# A nanobody against a Streptomyces WXG100 protein

The target is a WXG100 family type VII secretion target from Streptomyces.

Target sequence: MGKLTQQEEDATRKGINALEQAFAGVQRSRQELENTKNNVGMGGDVGRNYIGLLDKWDDQAEIISKNLREMINELNNTLQQSGLTRGSANDAVNTAYHKSESIFNALAG

Starting nanobody, numbered sequentially rather than by an antibody scheme: QVQLVESGGALVQPGGSLRLSCAASGFTVSNYGMRWYRQAPGKEREWVAGMYGKKGVPSYEDSVKGRFTISRDDARNTVYLQMNSLKPEDTAVYYCNVFIGEKYWGQGTQVTVSS

The two are predicted to dock like this:
Amino acid sequence: MGKLTQQEEDATRKGINALEQAFAGVQRSRQELENTKNNVGMGGDVGRNYIGLLDKWDDQAEIISKNLREMINELNNTLQQSGLTRGSANDAVNTAYHKSESIFNALAG
Amino acid sequence: QVQLVESGGALVQPGGSLRLSCAASGFTVSNYGMRWYRQAPGKEREWVAGMYGKKGVPSYEDSVKGRFTISRDDARNTVYLQMNSLKPEDTAVYYCNVFIGEKYWGQGTQVTVSS
């Protein structure tokens, strides 16, 4: 049930790479907005309320980031199961999988 | 390693006051936005107040404005939340938070406002 054709494995790897780039982009945007919040001069209550709204926005961005991470993890698990099913020839695939997960964890951290 | 430790939660009477502390380590609090959130039983965690930038610019959720004061002691690397005129609806676990590539949370401290 978790077995993939070669074409499906290749498409899965490309999908993982695209999702990792999307996740990194979201995290970069959150960091840039965070930097903006820390550099905004305050002109009374309007400025302070604007910062609060941006923090509420980031609560939603956190949900999106978590969902992207879960999608990447599920696809990596599918790729790993396909590699284990194919036997000894899959050492390079398993190495690439673990490298991708390590990169994801570094970006998430 | 980024760590946040909240303290100061207690049982207080309505109208009372309480000061929460958030001791931070692994980063300098004045370089980041520091925030307080709270979560009442059965409810989503909600933003309460934040302090941003080197100047320490405060911002508050409307329901606590005028009653709560966020402050920062840069020498102790600690953020505070002074809570005055406490109401039963302020009952919650209070968390401090920082974003450094991702959100980091403390363990929380329980505030209970009850007769």

All structures and binding outcomes here are computed predictions, untested by experiment.

## Step 1: G53Y

Against the target, the G53Y form is predicted to perform worse than its parent, the starting design. In CDR2, G53 forms a backbone hydrogen bond to target N38. With tyrosine the complex cannot be modelled reliably, perhaps because so close an approach leaves little room for a ring. Glycine stays.

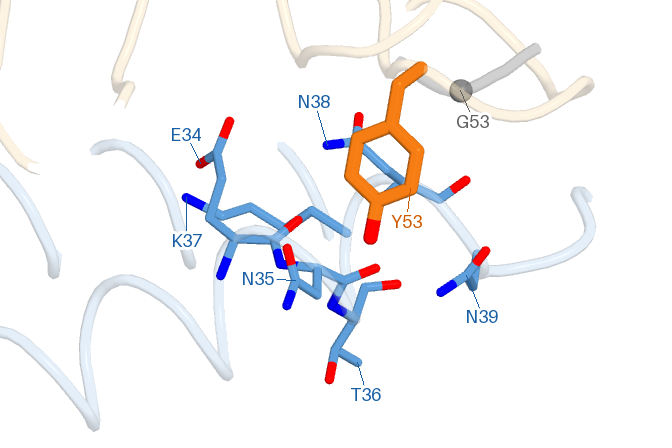
G53Y laid onto the parent's pose beside target E34 to N39, with the old residue gray, the new one orange and target residues blue. Dashes in these pictures mark polar contacts in a single prediction; the discussion ignores those that don't recur across predictions.

## Step 2: G53D

With G53D, affinity for the target is expected to decrease. Aspartate is much smaller than tyrosine, yet it too leaves the binding mode uncertain. This suggests that even a modest side chain disturbs the backbone's approach to target N38, and the mutation is dropped.

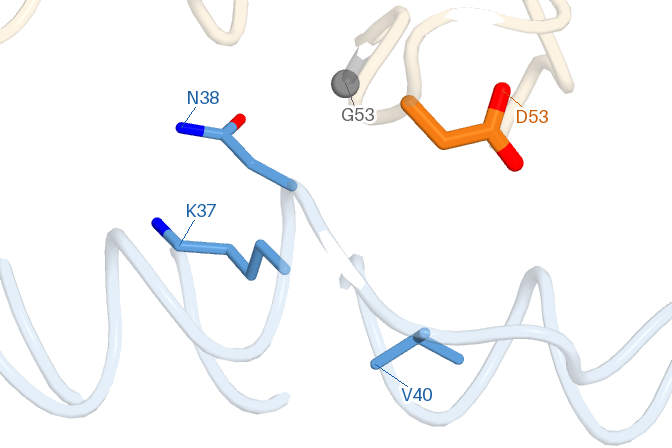
G53D with target K37, N38 and V40.

## Step 3: G33L

The predictions suggest that G33L, placed in the parent, is highly unfavorable to binding. This CDR1 glycine also hydrogen-bonds to target N38 through its backbone. The leucine variant finds no dependable placement, plausibly because its branched side chain crowds the target helix. G33 is retained.

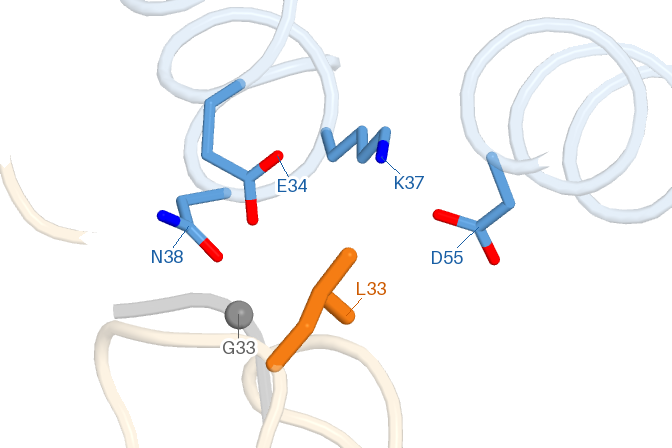
G33L with target E34, K37, N38 and D55.

## Step 4: R35N+G53Y

Relative to the parent, R35N+G53Y makes the nanobody a far poorer predicted binder. R35 in CDR1 forms salt bridges with target E34 and D55, despite the like charge of target K37 nearby. Short, neutral asparagine cannot supply that pairing, and no trustworthy complex emerges. The setback exceeds that of G53Y alone, suggesting that the arginine matters. Neither mutation is kept.

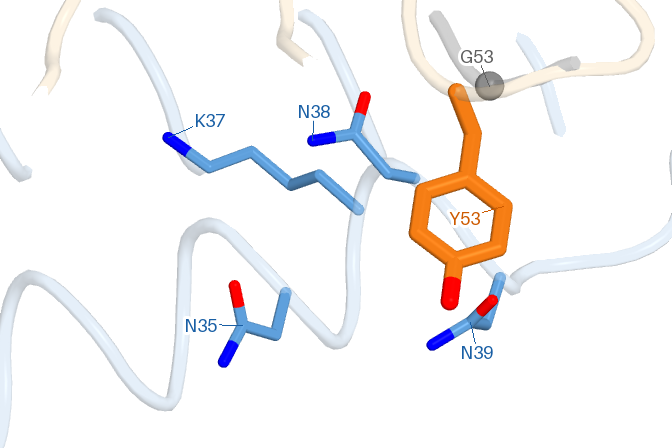
G53Y in the double mutant, laid onto the parent's pose, with target N35, K37, N38 and N39.

## Step 5: E102N

Carrying E102N, the nanobody is predicted to bind much like the parent. E102 in CDR3 only grazes target Q27, R69 and A108. Asparagine gains a hydrogen bond to Q27, while binder S59 loses its contact with target I51. These changes may offset each other, and the parent keeps E102.

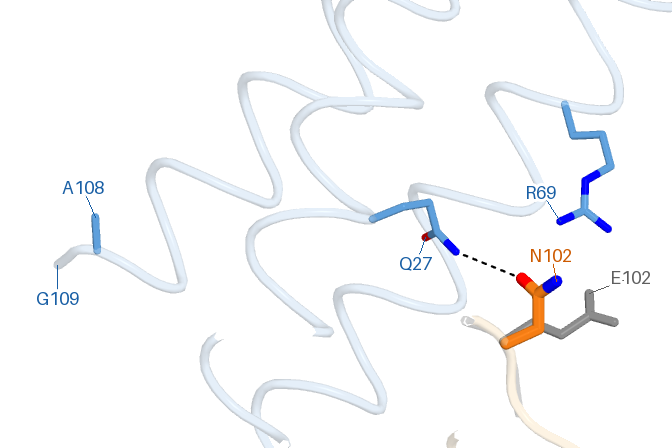
E102N with target Q27, R69, A108 and G109.

## Step 6: G53S+K103N

The G53S+K103N form is predicted to perform far worse against the target than the parent. K103 in CDR3 forms salt bridges with target D58 and D59, so this pair removes a well-matched charge while also altering the glycine beside target N38. The resulting geometry is too uncertain to interpret, and the loss cannot be assigned to either mutation. Both are discarded.

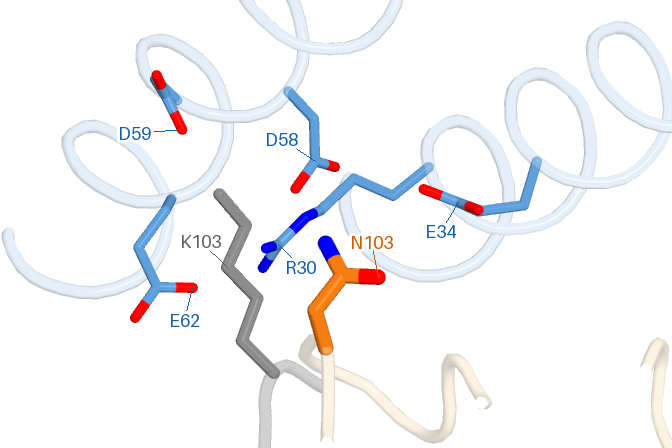
K103N with target R30, E34, D58, D59 and E62.

## Step 7: P58Y+G101W

With P58Y+G101W, affinity is expected to increase. In CDR2, P58 hardly reaches target R48, whereas tyrosine rests against it. In CDR3, tryptophan preserves the backbone hydrogen bonds of G101 to target Q27 and Q31 and adds packing against the same glutamines.

Elsewhere, binder V57 replaces S59 against target I51, and binder G53 loses its hydrogen bond to target N38. The added aromatic surface probably outweighs the losses, although neither mutation can be credited separately. The double mutant becomes the parent.

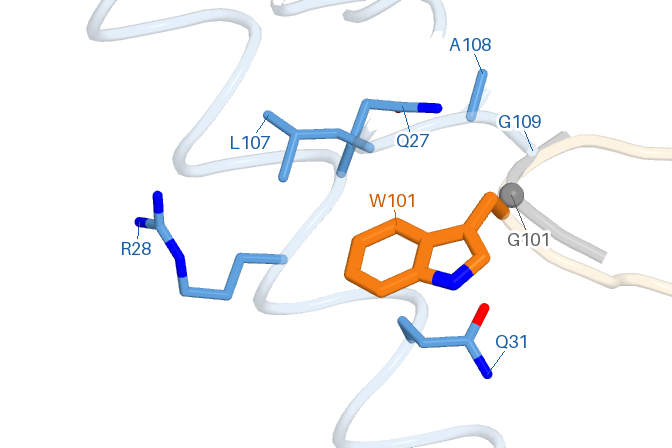
G101W with target Q27, R28, Q31, L107, A108 and G109.

## Step 8: Y58F

In the new parent, Y58F appears inconsequential for predicted binding. Phenylalanine lies against target R48 as tyrosine does, which suggests that the ring makes this contact with little help from the hydroxyl. Y58 remains.

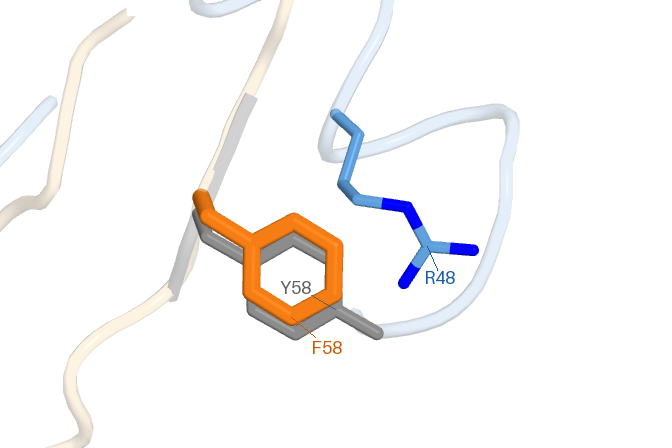
Y58F with target R48.

## Step 9: Y52R

Compared with the parent, Y52R yields a far poorer predicted binder. Y52 in CDR2 nestles against target K37, I51 and D55 and hydrogen-bonds to D55. The arginine variant cannot be placed with confidence. Although arginine could in principle pair with D55, it lacks the ring and would bring positive charge near K37, either of which may explain the loss. Tyrosine is kept.

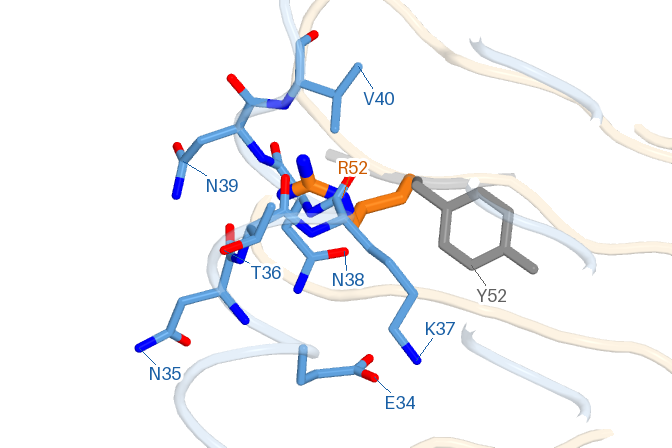
Y52R laid onto the parent's pose, with target E34 to V40.

## Step 10: G53H+F99L

Carrying G53H+F99L, the nanobody is expected to bind far worse than the parent. G53 here only brushes target N38, while F99 in CDR3 lies across target R30, Q31 and E34. The pair adds bulk at one site and removes an aromatic face at the other. No reliable structure shows which change matters more, and neither is carried forward.

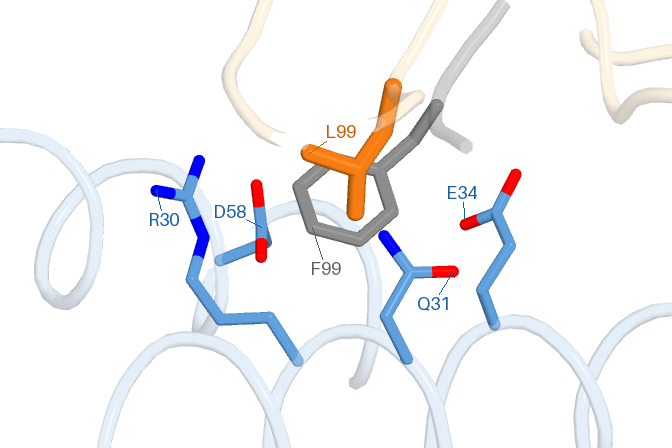
F99L in the double mutant, with target R30, Q31, E34 and D58.

## Step 11: Y32Q

Against the target, the Y32Q form is predicted to outperform the parent. Tyrosine and glutamine at this CDR1 position each make only glancing contact with target N38, so their contacts do not explain the gain. Q32 joins Y58 and W101 in the parent.

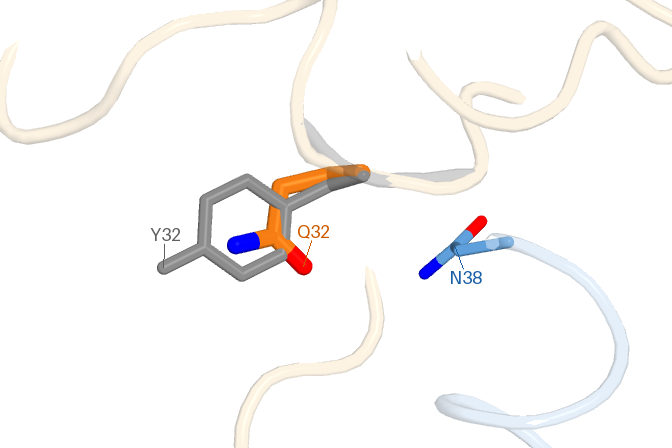
Y32Q with target N38, the old binder laid onto the new pose.

## Step 12: G53D

When G53D is made in this parent, affinity is expected to decrease. The backbone hydrogen bond from G53 to target N38, present again in the parent, gives way to aspartate packing against target N38 and V40. Binder V57 shifts from target I51 to R48, which binder Y58 leaves, and binder Y104 gains a hydrogen bond to the backbone of target A108. The new contacts apparently fail to repay the disturbance of CDR2, and glycine stays.

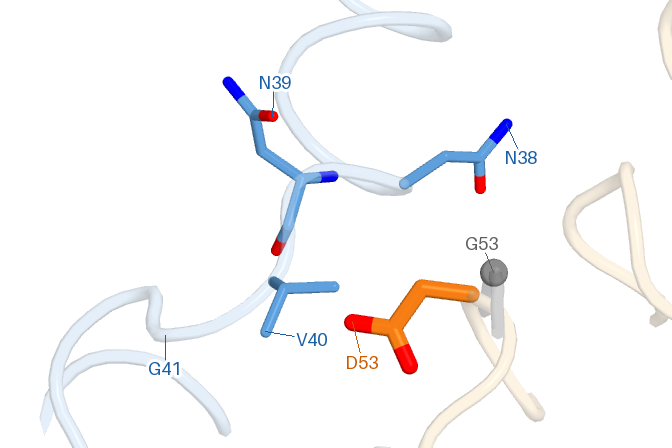
G53D with target N38, N39, V40 and G41.

## Step 13: G53A+S59I

Placed in the parent, G53A+S59I appears strongly unfavorable to predicted binding. A53 loses the hydrogen bond to target N38, and I59 exchanges serine's hydrogen bond to the backbone of target R48 for packing against target R48 and I51. Framework W47 also loses its hold on target G52 and D55.

New contacts, binder K55 with target N39 and a salt bridge from binder E102 to target R69, seem not to compensate. Such widespread changes suggest a shifted interface, though they cannot be traced to one mutation. The parent stands.

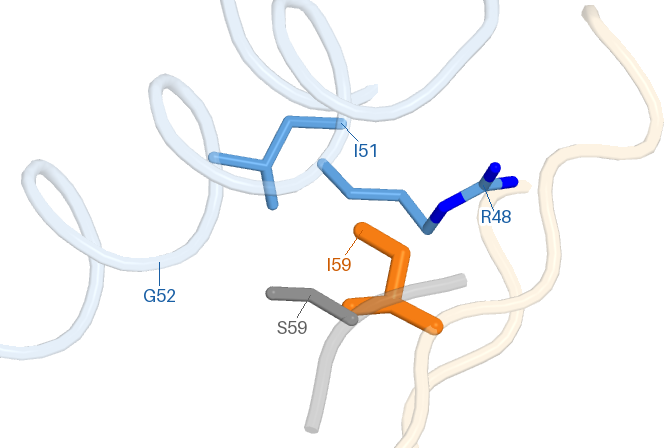
S59I with target R48, I51 and G52.

## Step 14: K103R

Relative to the parent, K103R makes the nanobody a better predicted binder. Arginine retains lysine's salt bridges to target D58 and D59 and its contact with target E62, and still lies near the like charge of target R30. It adds a hydrogen bond to the backbone of D58. The broader guanidinium group, with its additional donors, probably suits this acidic patch better. R103 enters the parent.

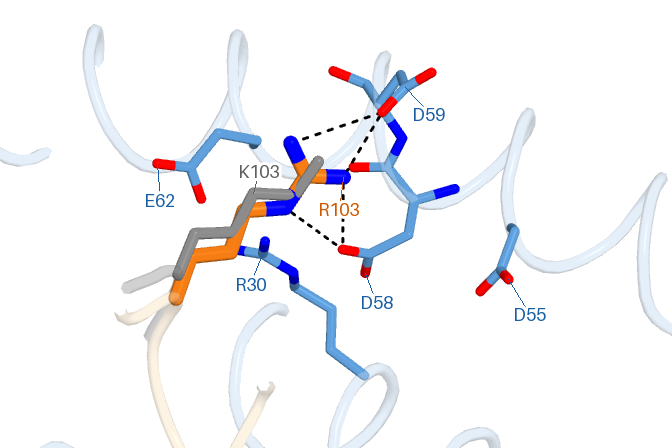
K103R with target R30, D55, D58, D59 and E62.

## Step 15: Y58H

Carrying Y58H, the nanobody is predicted to bind about as well as the parent. Histidine gives up the packing against target R48 and finds no lasting partner, while binder W101 gains contact with target R28. Either the R48 contact contributes little or the new one balances its loss. Y58 is retained.

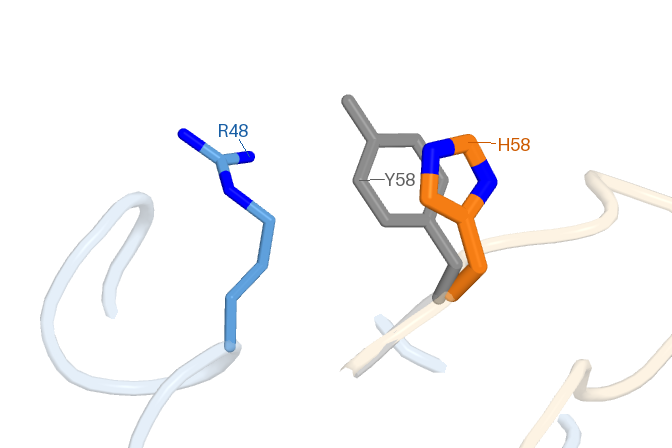
Y58H with target R48.

## Step 16: F99A

The F99A form is predicted to perform far worse against the target than the parent. Alanine removes the ring that covers target R30, Q31 and E34, and the binding mode becomes uncertain. A methyl group presumably leaves a gap over the aliphatic parts of these side chains. F99 stays.

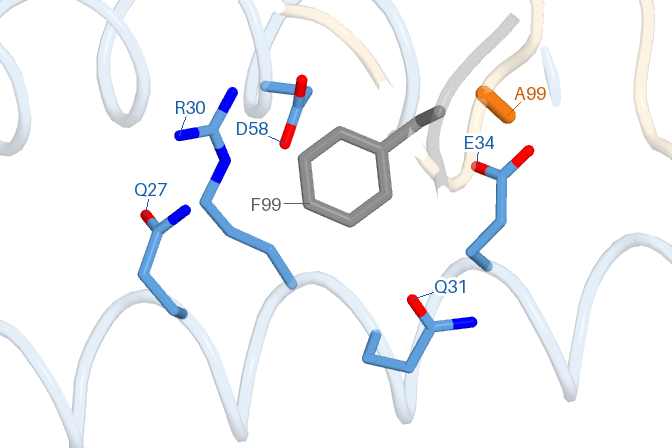
F99A laid onto the parent's pose, with target Q27, R30, Q31, E34 and D58.

## Step 17: F99K

With F99K, affinity is expected to fall sharply. Lysine forms a salt bridge with target D58, lies along target R30 and hydrogen-bonds to its backbone. However, it puts positive charge beside that arginine and abandons the packing against target Q31 and E34. Backbone hydrogen bonds also vanish between binder W101 and target Q27 and Q31, and between binder G53 and target N38. A new ion pair seems a poor substitute for the ring's fit, and the mutation is dropped.

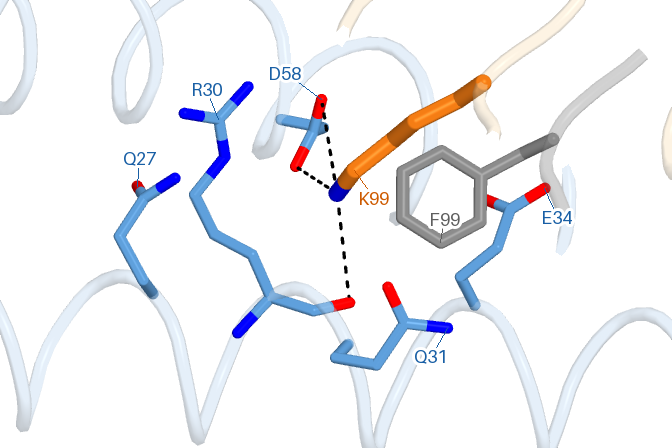
F99K with target Q27, R30, Q31, E34 and D58.

## Step 18: F99L

Placed alone in the parent, F99L appears unfavorable to predicted binding. Leucine keeps contact with target R30 and E34 but misses Q31, while binder W101 picks up target R28. The loss is milder than with alanine or lysine, suggesting that hydrophobic bulk does part of the job and the broad ring does it better. Phenylalanine is kept.

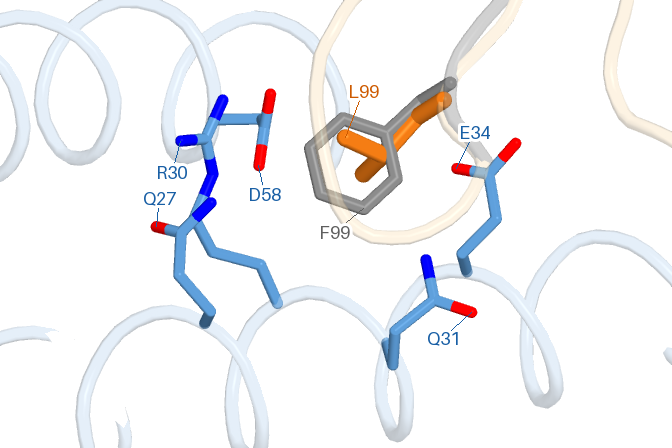
F99L with target Q27, R30, Q31, E34 and D58.

## The resulting design: Y32Q+P58Y+G101W+K103R

The best design overall has a confidently modelled interface and is predicted to bind far better than the starting nanobody.

Final sequence: QVQLVESGGALVQPGGSLRLSCAASGFTVSNQGMRWYRQAPGKEREWVAGMYGKKGVYSYEDSVKGRFTISRDDARNTVYLQMNSLKPEDTAVYYCNVFIWERYWGQGTQVTVSS

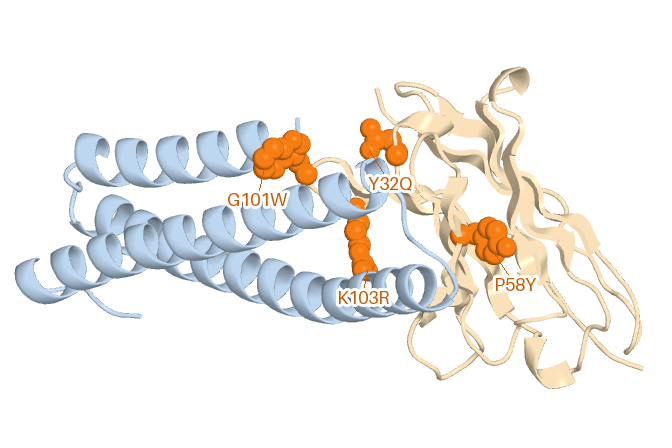
The final complex, with the target pale blue, the binder pale orange and the side chains of Y32Q+P58Y+G101W+K103R as orange spheres.

## What this target wants from a binder

The predictions favor positive charges and polar aromatics facing the target's acidic helical surface. Binder R35 pairs with target E34 and D55, and binder position 103 pairs with target D58 and D59, where arginine does better than lysine. Binder W47 and Y52 combine packing with hydrogen bonds to target D55, as binder Y37 does with target D59.

They also favor broad rings in CDR3. Phenylalanine is the best residue tried at 99, spanning target R30, Q31 and E34. Binder W101 covers target Q27, Q31, L107 and A108 in the final complex, although its benefit is seen only together with P58Y. Binder position 58 accepts tyrosine, phenylalanine or histidine, and 102 accepts glutamate or asparagine. Glutamine is preferred to tyrosine at 32, for no evident structural reason.

Beside target N38, the predictions favor glycine at binder positions 33 and 53, where the backbone makes the contact and every variant bearing a side chain fares worse. They also argue against arginine at 52, against alanine, lysine or leucine at 99, and, on the evidence of paired mutations only, against neutralizing 35 or 103 or replacing S59 with isoleucine. New contacts appear most useful when they leave the existing salt bridges and aromatic packing in place.